Substitutions in a minibinder against hydrogenase maturation factor HypA

The target is bacterial HypA: MHEASIVSGLMRILLDHAARHGVRRIASVTVKVGRLRSVEPRALIGCFEVFAEDTIAEGAELLVESVPIRGRCDDCGAEMEIAGFVFRCDRCQGGRITVTSGQELYIDSFEATDALS

The starting binder is: NKRNRFSSLQIYVYRDGDSLIFFIRYSSPEEAEEFKEELKELLRTLAGEDYTVEASVEGNYVRIDIYPNQ

Folding the sequences together gives this model.
Amino acid sequence: MHEASIVSGLMRILLDHAARHGVRRIASVTVKVGRLRSVEPRALIGCFEVFAEDTIAEGAELLVESVPIRGRCDDCGAEMEIAGFVFRCDRCQGGRITVTSGQELYIDSFEATDALS
Amino acid sequence: NKRNRFSSLQIYVYRDGDSLIFFIRYSSPEEAEEFKEELKELLRTLAGEDYTVEASVEGNYVRIDIYPNQ
Repeated sequence: MHEASIVSGLMRILLDHAARHGVRRIASVTVKVGRLRSVEPRALIGCFEVFAEDTIAEGAELLVESVPIRGRCDDCGAEMEIAGFVFRCDRCQGGRITVTSGQELYIDSFEATDALS
Repeated sequence: NKRNRFSSLQIYVYRDGDSLIFFIRYSSPEEAEEFKEELKELLRTLAGEDYTVEASVEGNYVRIDIYPNQ
């Protein structure tokens, strides 16, 4: 299943939710993408624009925000942000790291323009 | 022109092999249960006849699993 199917599903759920809350126009949508997901933001934006055509989300800005990779060392319990995909504890130099963020892909929020008109 | 922000709806997607899994967060387990069947049908229509769609409630989330027919 490729990215178009993922964006299609997310868009369908978003539009259904917005309609239920009386939203008549979506101005922006914020998507959080973990750095461990190999997703090109421009590809997400392109898919979003296509699926938004002729909907209340047409012309909406897609704000793509990165979620940093974070982990916890299994040996010493230190919590850290993992930059450069180097999974090594900064405190004890152990290599057994439990990833605690960076795998996410989700719609975080959206902004409506005048939900009641 | 006022802008209203909606942050109570968070929609997560994961891939596990041939499966696609959605988690939709609601304000309560009761709200999740209220919308479960509608979400299942919404995604069933999207997925088509070649896929199985299953729905459940886990805490404040509706979980939807979509996978090829076996």

The structures and binding changes described here are a computational model's predictions, not experimental observations.

What does V13->R do in the binder's second strand? The predicted effect is negative, so the starting design remains the incumbent, the best so far. Valine rests against target I6, L10 and L105, while its backbone hydrogen-bonds to target L105 and R37. The variant cannot be placed reliably, but a long, charged arginine probably suits this hydrophobic patch poorly.

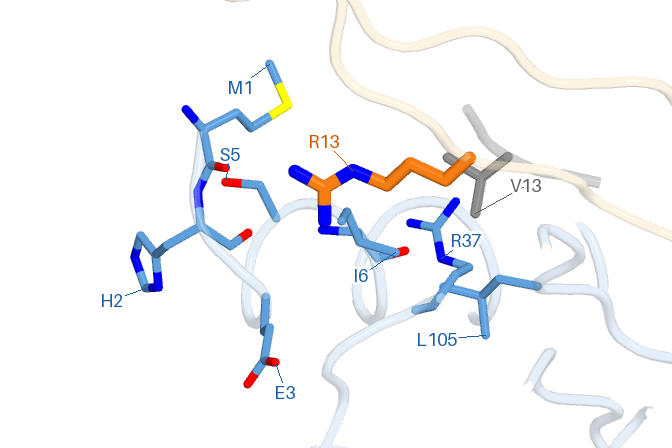
Binder V13->R overlaid on the incumbent's pose near target I6, R37 and L105, with the old side chain gray, the new one orange and target residues blue. These views use one predicted model apiece and draw its polar contacts as dashes; the text follows the consensus of the predictions, so the two can differ.

How does the binder fare with L20->R in its third strand and L46->V in its helix? It is a poorer predicted binder than the incumbent. Binder L20 lies against target M1 and I6, while L46 only grazes target S8, G9 and R12. Putting a charge beside nonpolar residues may be the cost, but the new arrangement is uncertain and neither substitution is tested alone.

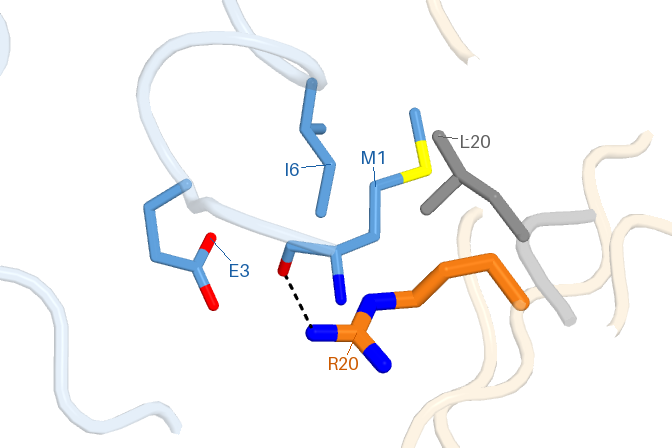
Binder L20->R beside target M1, E3 and I6.

What happens with Q10->H and I11->W in the binder's second strand? Together they have a negative predicted effect. Binder Q10 touches target Y106 and hydrogen-bonds to D108, and binder I11 nestles among target L10, I13, L14 and I107. Tryptophan may be too bulky for that space, although there is no dependable model of the complex and the histidine could also contribute.

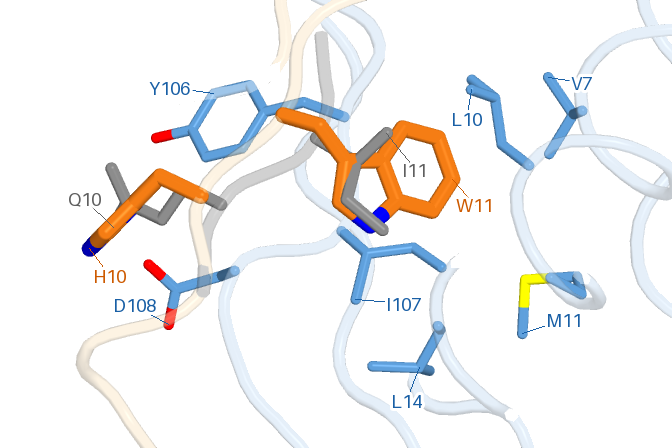
Binder Q10->H and I11->W with target L10, L14, Y106, I107 and D108.

What comes of R3->D in the binder's first strand with L43->F in its helix? The result is a poorer predicted binder. Binder R3 lies on target A27 and forms a salt bridge with E111, while binder L43 meets target I13. Aspartate could repel the glutamate and phenylalanine could crowd the helix contact, but the variant's own contacts are unresolved.

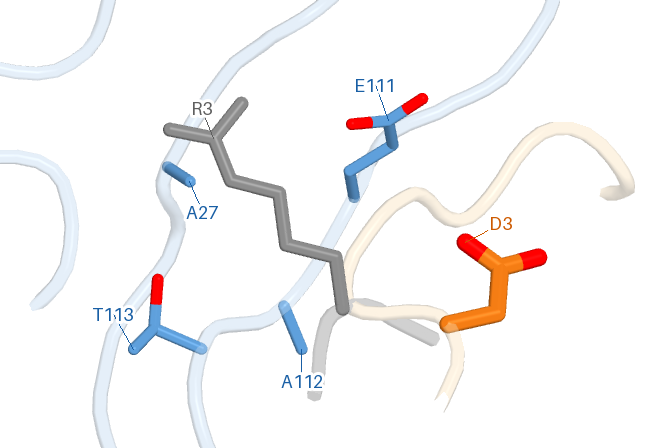
Binder R3->D overlaid on the incumbent's pose near target A27 and E111.

How does binder I11->T perform on its own? Its predicted effect is negative. Threonine branches like isoleucine but is smaller and polar, so it probably fills the space among target L10, I13, L14 and I107 less well. That reading rests on the incumbent's structure, since the variant's placement is uncertain.

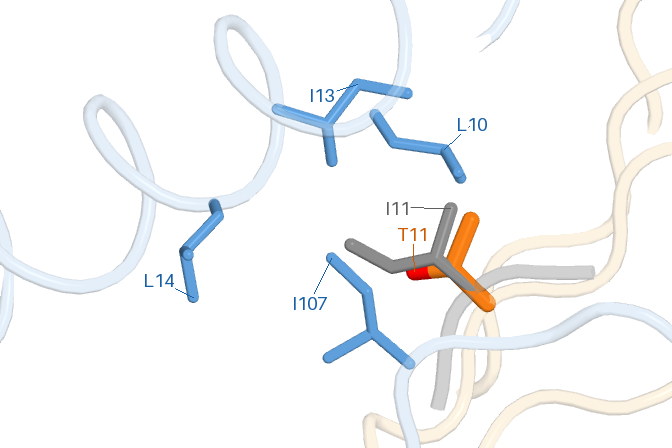
Binder I11->T overlaid on the incumbent's pose among target L10, I13, L14 and I107.

What about R3->K in the binder's first strand? Predicted binding is about the same, and the incumbent stays. Lysine keeps the positive charge that arginine offers target E111, which may be why it is tolerated. The modelled complex is too uncertain to show whether the salt bridge survives.

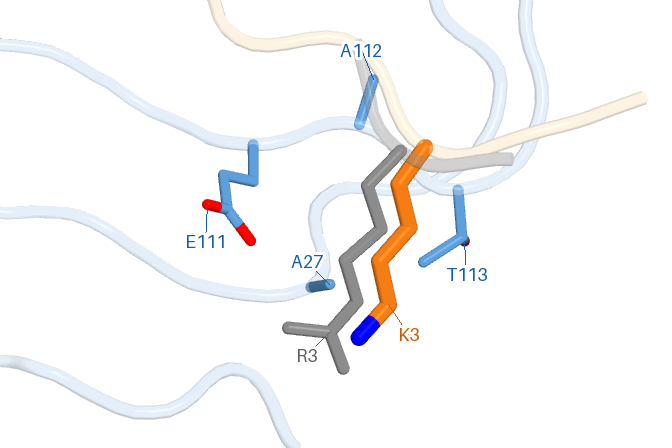
Binder R3->K near target A27 and E111.

What follows from F22->N in the binder's third strand? This design is a poorer predicted binder. The phenylalanine ring covers G9, L10 and I13 on a target helix, where glycine leaves room for a large neighbor. No reliable pose emerges for asparagine, but a small amide would probably leave much of this nonpolar surface uncovered.

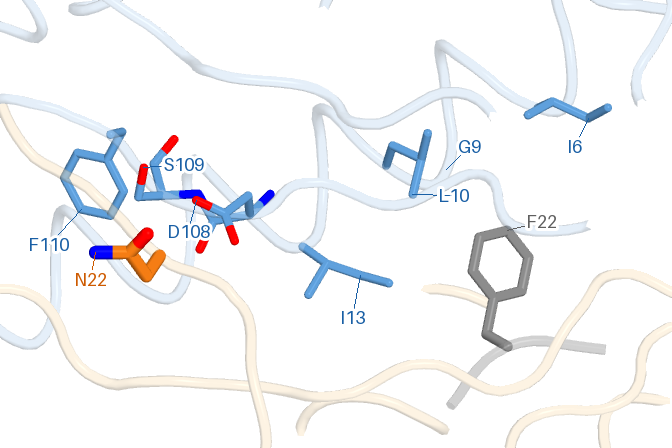
Binder F22->N overlaid on the incumbent's pose near target I6, G9, L10 and I13.

How does F22->M fare alongside F35->Q in the binder's helix? The predicted effect of the pair is negative. Both rings are lost, one from target G9, L10 and I13 and the other from target R20, and the replacement contacts are unknown. Methionine is hydrophobic, so shape may also matter at binder position 22, but the glutamine could equally be responsible.

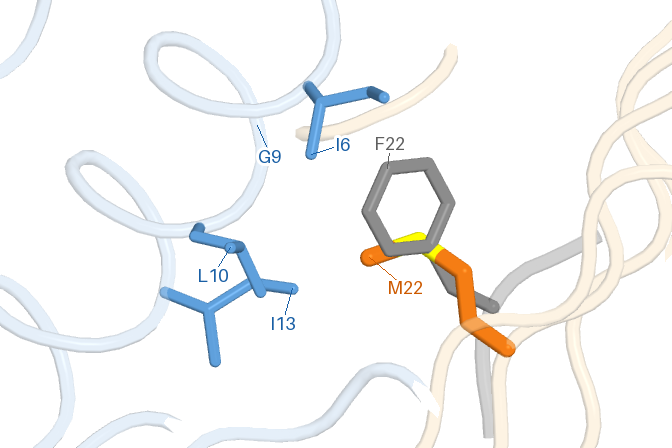
Binder F22->M with target I6, G9, L10 and I13.

What does L42->E do in the binder's helix? It makes a poorer predicted binder. Leucine sits against target R12, I13 and D16. Glutamate might in principle pair with R12, but it would also bring a charge close to nonpolar I13 and acidic D16. Those penalties plausibly dominate, though the variant has no trustworthy pose.

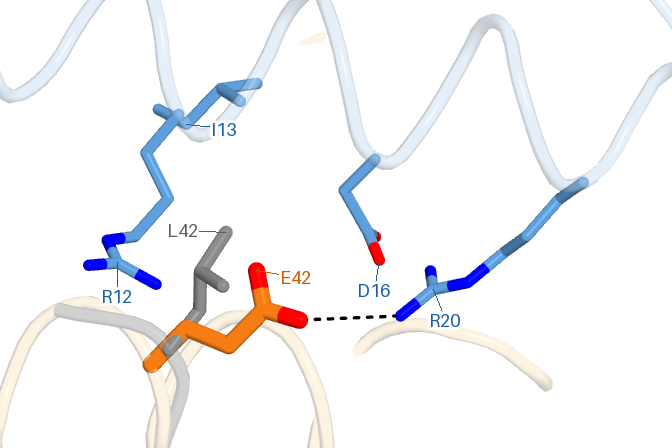
Binder L42->E near target R12, I13, D16 and R20.

What does R15->E do in the binder's second strand? The predicted effect is strongly positive, and this design becomes the incumbent. Arginine hydrogen-bonds to the backbone of target M1, whereas glutamate forms a salt bridge with target R37. Binder L20 also gains contact with target S5. The likely explanation is that a negative charge complements R37, which the original arginine may repel.

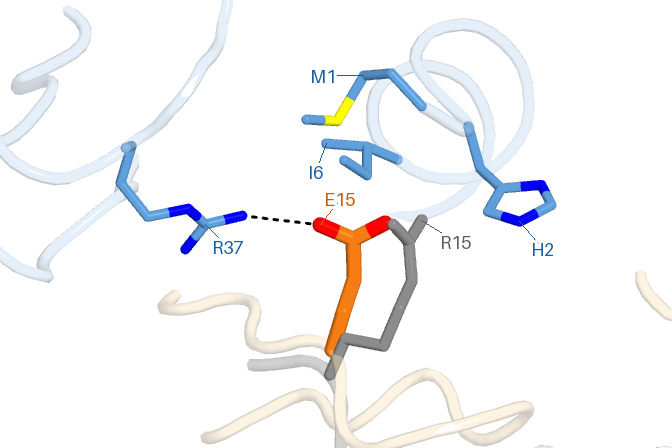
Binder R15->E with target M1, H2, I6 and R37.

With E15 in place, how do L39->V and L46->T in the binder's helix compare? Predicted binding is essentially unchanged, so neither is kept. Valine rests on target I13, which binder L39 only brushes. Threonine retains the contacts of binder L46 with target S8 and R12 and adds a hydrogen bond to R12, while binder L43 reaches target G9. These extra contacts bring no clear net benefit.

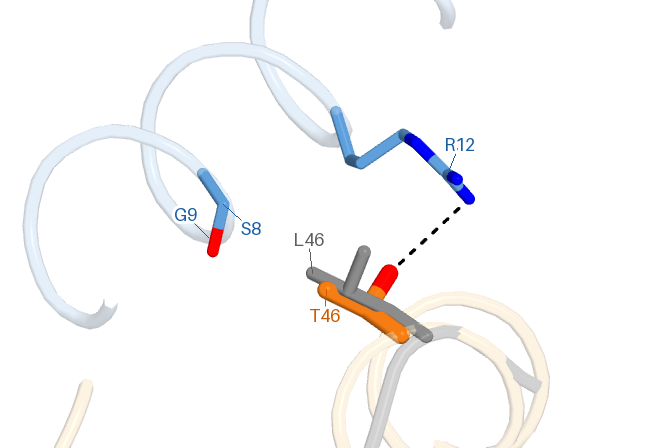
Binder L46->T beside target S8, G9 and R12.

What comes of N4->I in the binder's first strand with T45->E in its helix? The pair gives a better predicted binder, and both pass into the new incumbent. Binder position 4 keeps its backbone hydrogen bond with target A112, and position 45 has no lasting target contact before or after. The contacts therefore do not explain the gain. Isoleucine generally favors strands and glutamate helices, so either might steady the binder's fold.

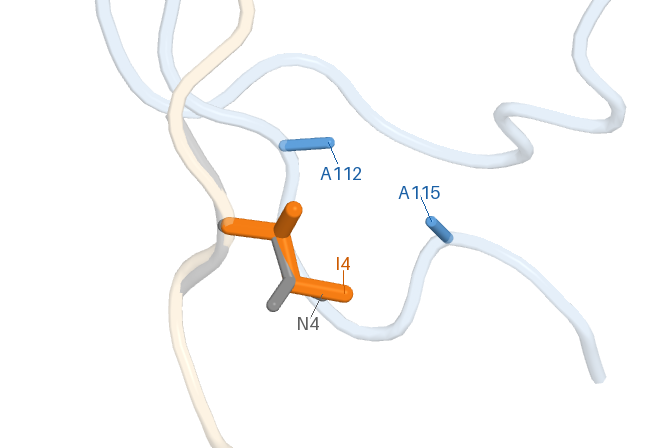
Binder N4->I near target A112 and A115.

What happens with R5->F and E15->L in the binder's first and second strands? The predicted effect is strongly negative. Binder R5 forms a salt bridge with target D108, hydrogen-bonds to S109 and touches E111, while binder E15 touches target M1 and pairs with R37. The variant cannot be positioned with confidence, but neither replacement can form a salt bridge, and either loss could matter.

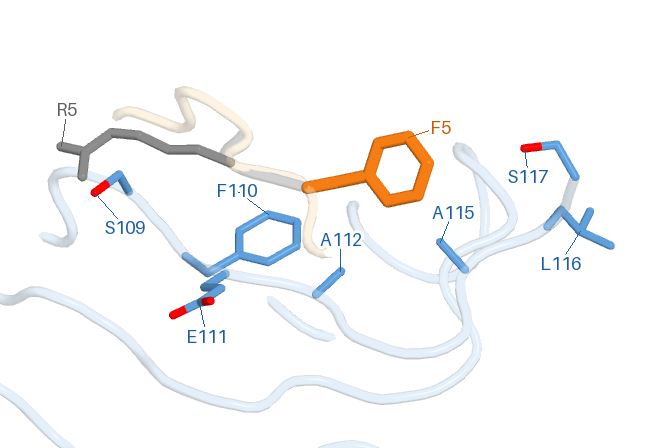
Binder R5->F with target S109, F110, E111 and A112.

How does I4->L fare in the binder's first strand? The predicted effect is neutral, and the incumbent keeps I4. Both residues make the same backbone hydrogen bond with target A112. Because this contact runs through the main chain, exchanging similar side chains probably matters little.

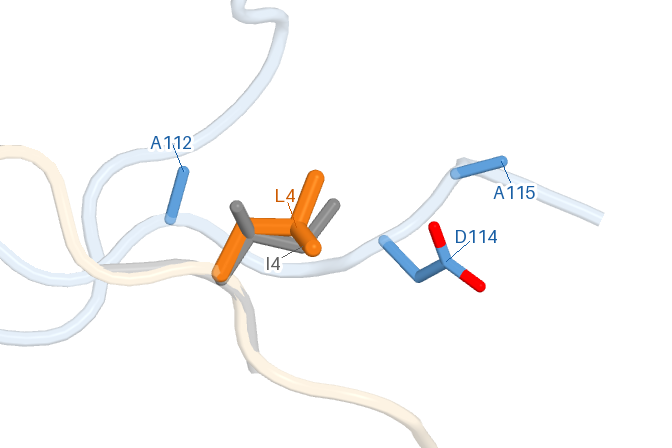
Binder I4->L near target A112, D114 and A115.

What does L9->N do in the loop between the binder's first two strands? It yields a much poorer predicted binder. Leucine lies against target H17, and asparagine keeps that contact while adding a hydrogen bond to it. A polar group must shed water to make such a bond, so the exchange may not repay the loss of leucine's nonpolar surface against the histidine ring.

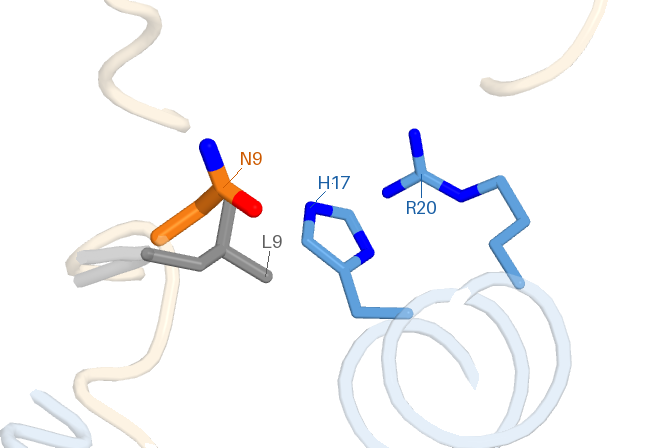
Binder L9->N beside target H17 and R20.

How does the binder respond to F6->L in its first strand together with E15->L? The effect on predicted binding is large and negative. Binder L6 keeps the backbone pairing and packing with target F110 but loses the ring's reach to V23 and A112. Binder L15 touches target H2 and I6 in place of M1 and the R37 salt bridge, and binder Q10 loses its hold on target D108. Both designs containing E15->L fall far behind, which suggests that the charge matters, though neither isolates it.

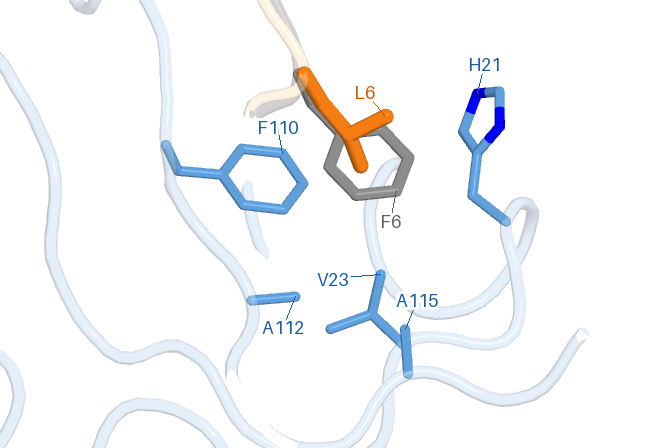
Binder F6->L with target H21, V23, F110 and A112.

What about I24->W in the binder's third strand with L46->N in its helix? This design is a far poorer predicted binder. In the incumbent, binder I24 meets target I13 and binder L46 lies along target S8 and R12. Since polar threonine is tolerated at position 46 alongside L39->V, crowding by tryptophan is a reasonable suspicion. The variant's geometry is uncertain, however, and asparagine may share the blame.

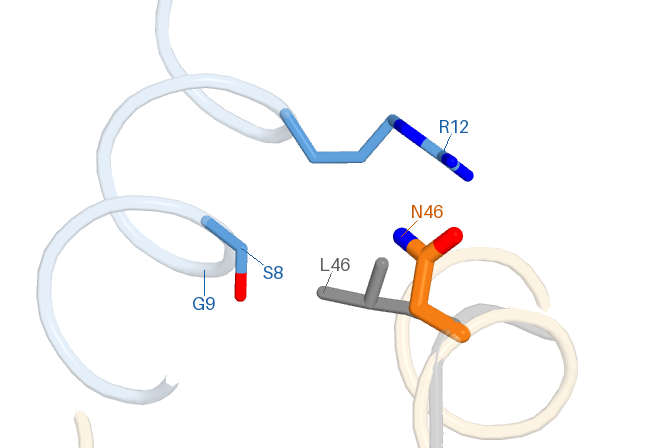
Binder L46->N overlaid on the incumbent's pose near target S8, G9 and R12.

What follows from F35->L in the binder's helix? The predicted effect is positive, making this design the incumbent. Both side chains rest against target R20, so the contacts offer no clear reason for the gain. An aromatic ring appears unnecessary here, and leucine may fit more comfortably against the arginine's hydrocarbon stem or better support the helix.

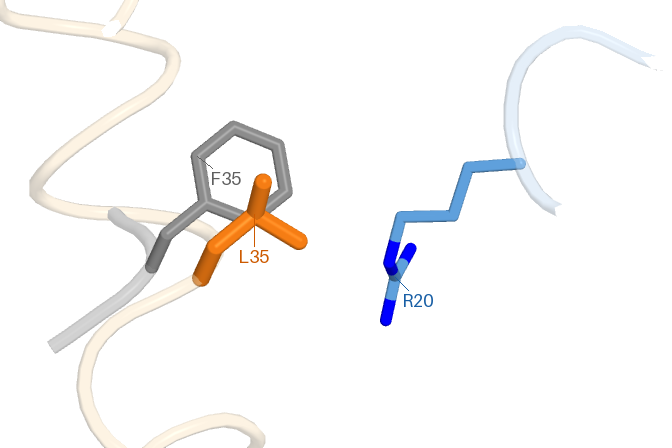
Binder F35->L beside target R20.

How does L9->S perform in the binder's loop? Its predicted effect is strongly negative, so the incumbent keeps L9. Serine still touches target H17, as binder Y26 now does too. Binder R5 gains packing against target S109, while binder L39 loses target I13. With both serine and asparagine faring badly, position 9 seems to need leucine's larger nonpolar surface.

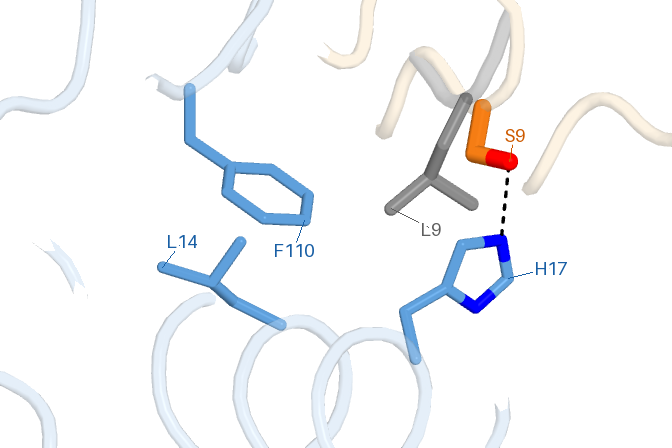
Binder L9->S with target L14, H17 and F110.

The best design overall carries N4->I, R15->E, F35->L and T45->E, and is a far better predicted binder than the start. Its sequence is: NKRIRFSSLQIYVYEDGDSLIFFIRYSSPEEAEELKEELKELLRELAGEDYTVEASVEGNYVRIDIYPNQ

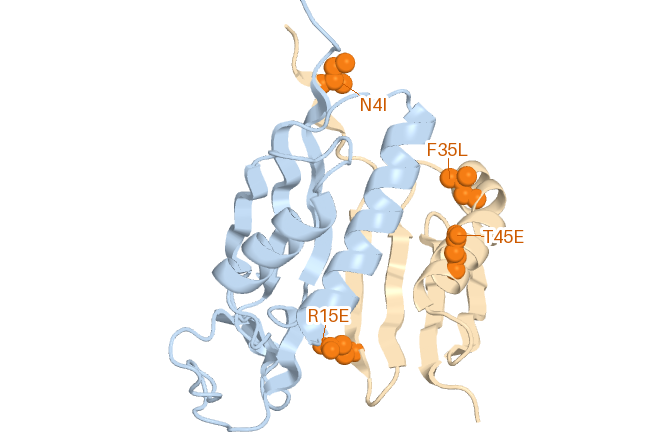
The whole final complex, with the target pale blue, the binder pale orange and the side chains that differ from the start as orange spheres.

The predictions favor a binder that pairs its backbone with HypA's strands, through binder positions 4, 6, 11 and 13, and covers the neighboring target helix with nonpolar side chains. Single substitutions support hydrophobic residues at binder I11, V13, F22 and L42, around target I6, L10 and I13, and especially at binder L9 against target H17. Leucine is preferred to phenylalanine at binder position 35, facing target R20. Keeping binder F6, L20 and I24 also looks sensible, although that evidence comes only from paired substitutions.

Around this core, the predictions favor complementary charges, most clearly glutamate at binder position 15 opposite target R37. Positive residues at binder positions 3 and 5, facing target E111 and D108, have less direct support, and binder I4 and E45 are supported only as a pair. The things to avoid are charged or small polar residues on the hydrophobic face, arginine at binder position 15 and, more tentatively, tryptophan at binder positions 11 and 24. An added hydrogen bond or contact does not by itself make a better predicted binder.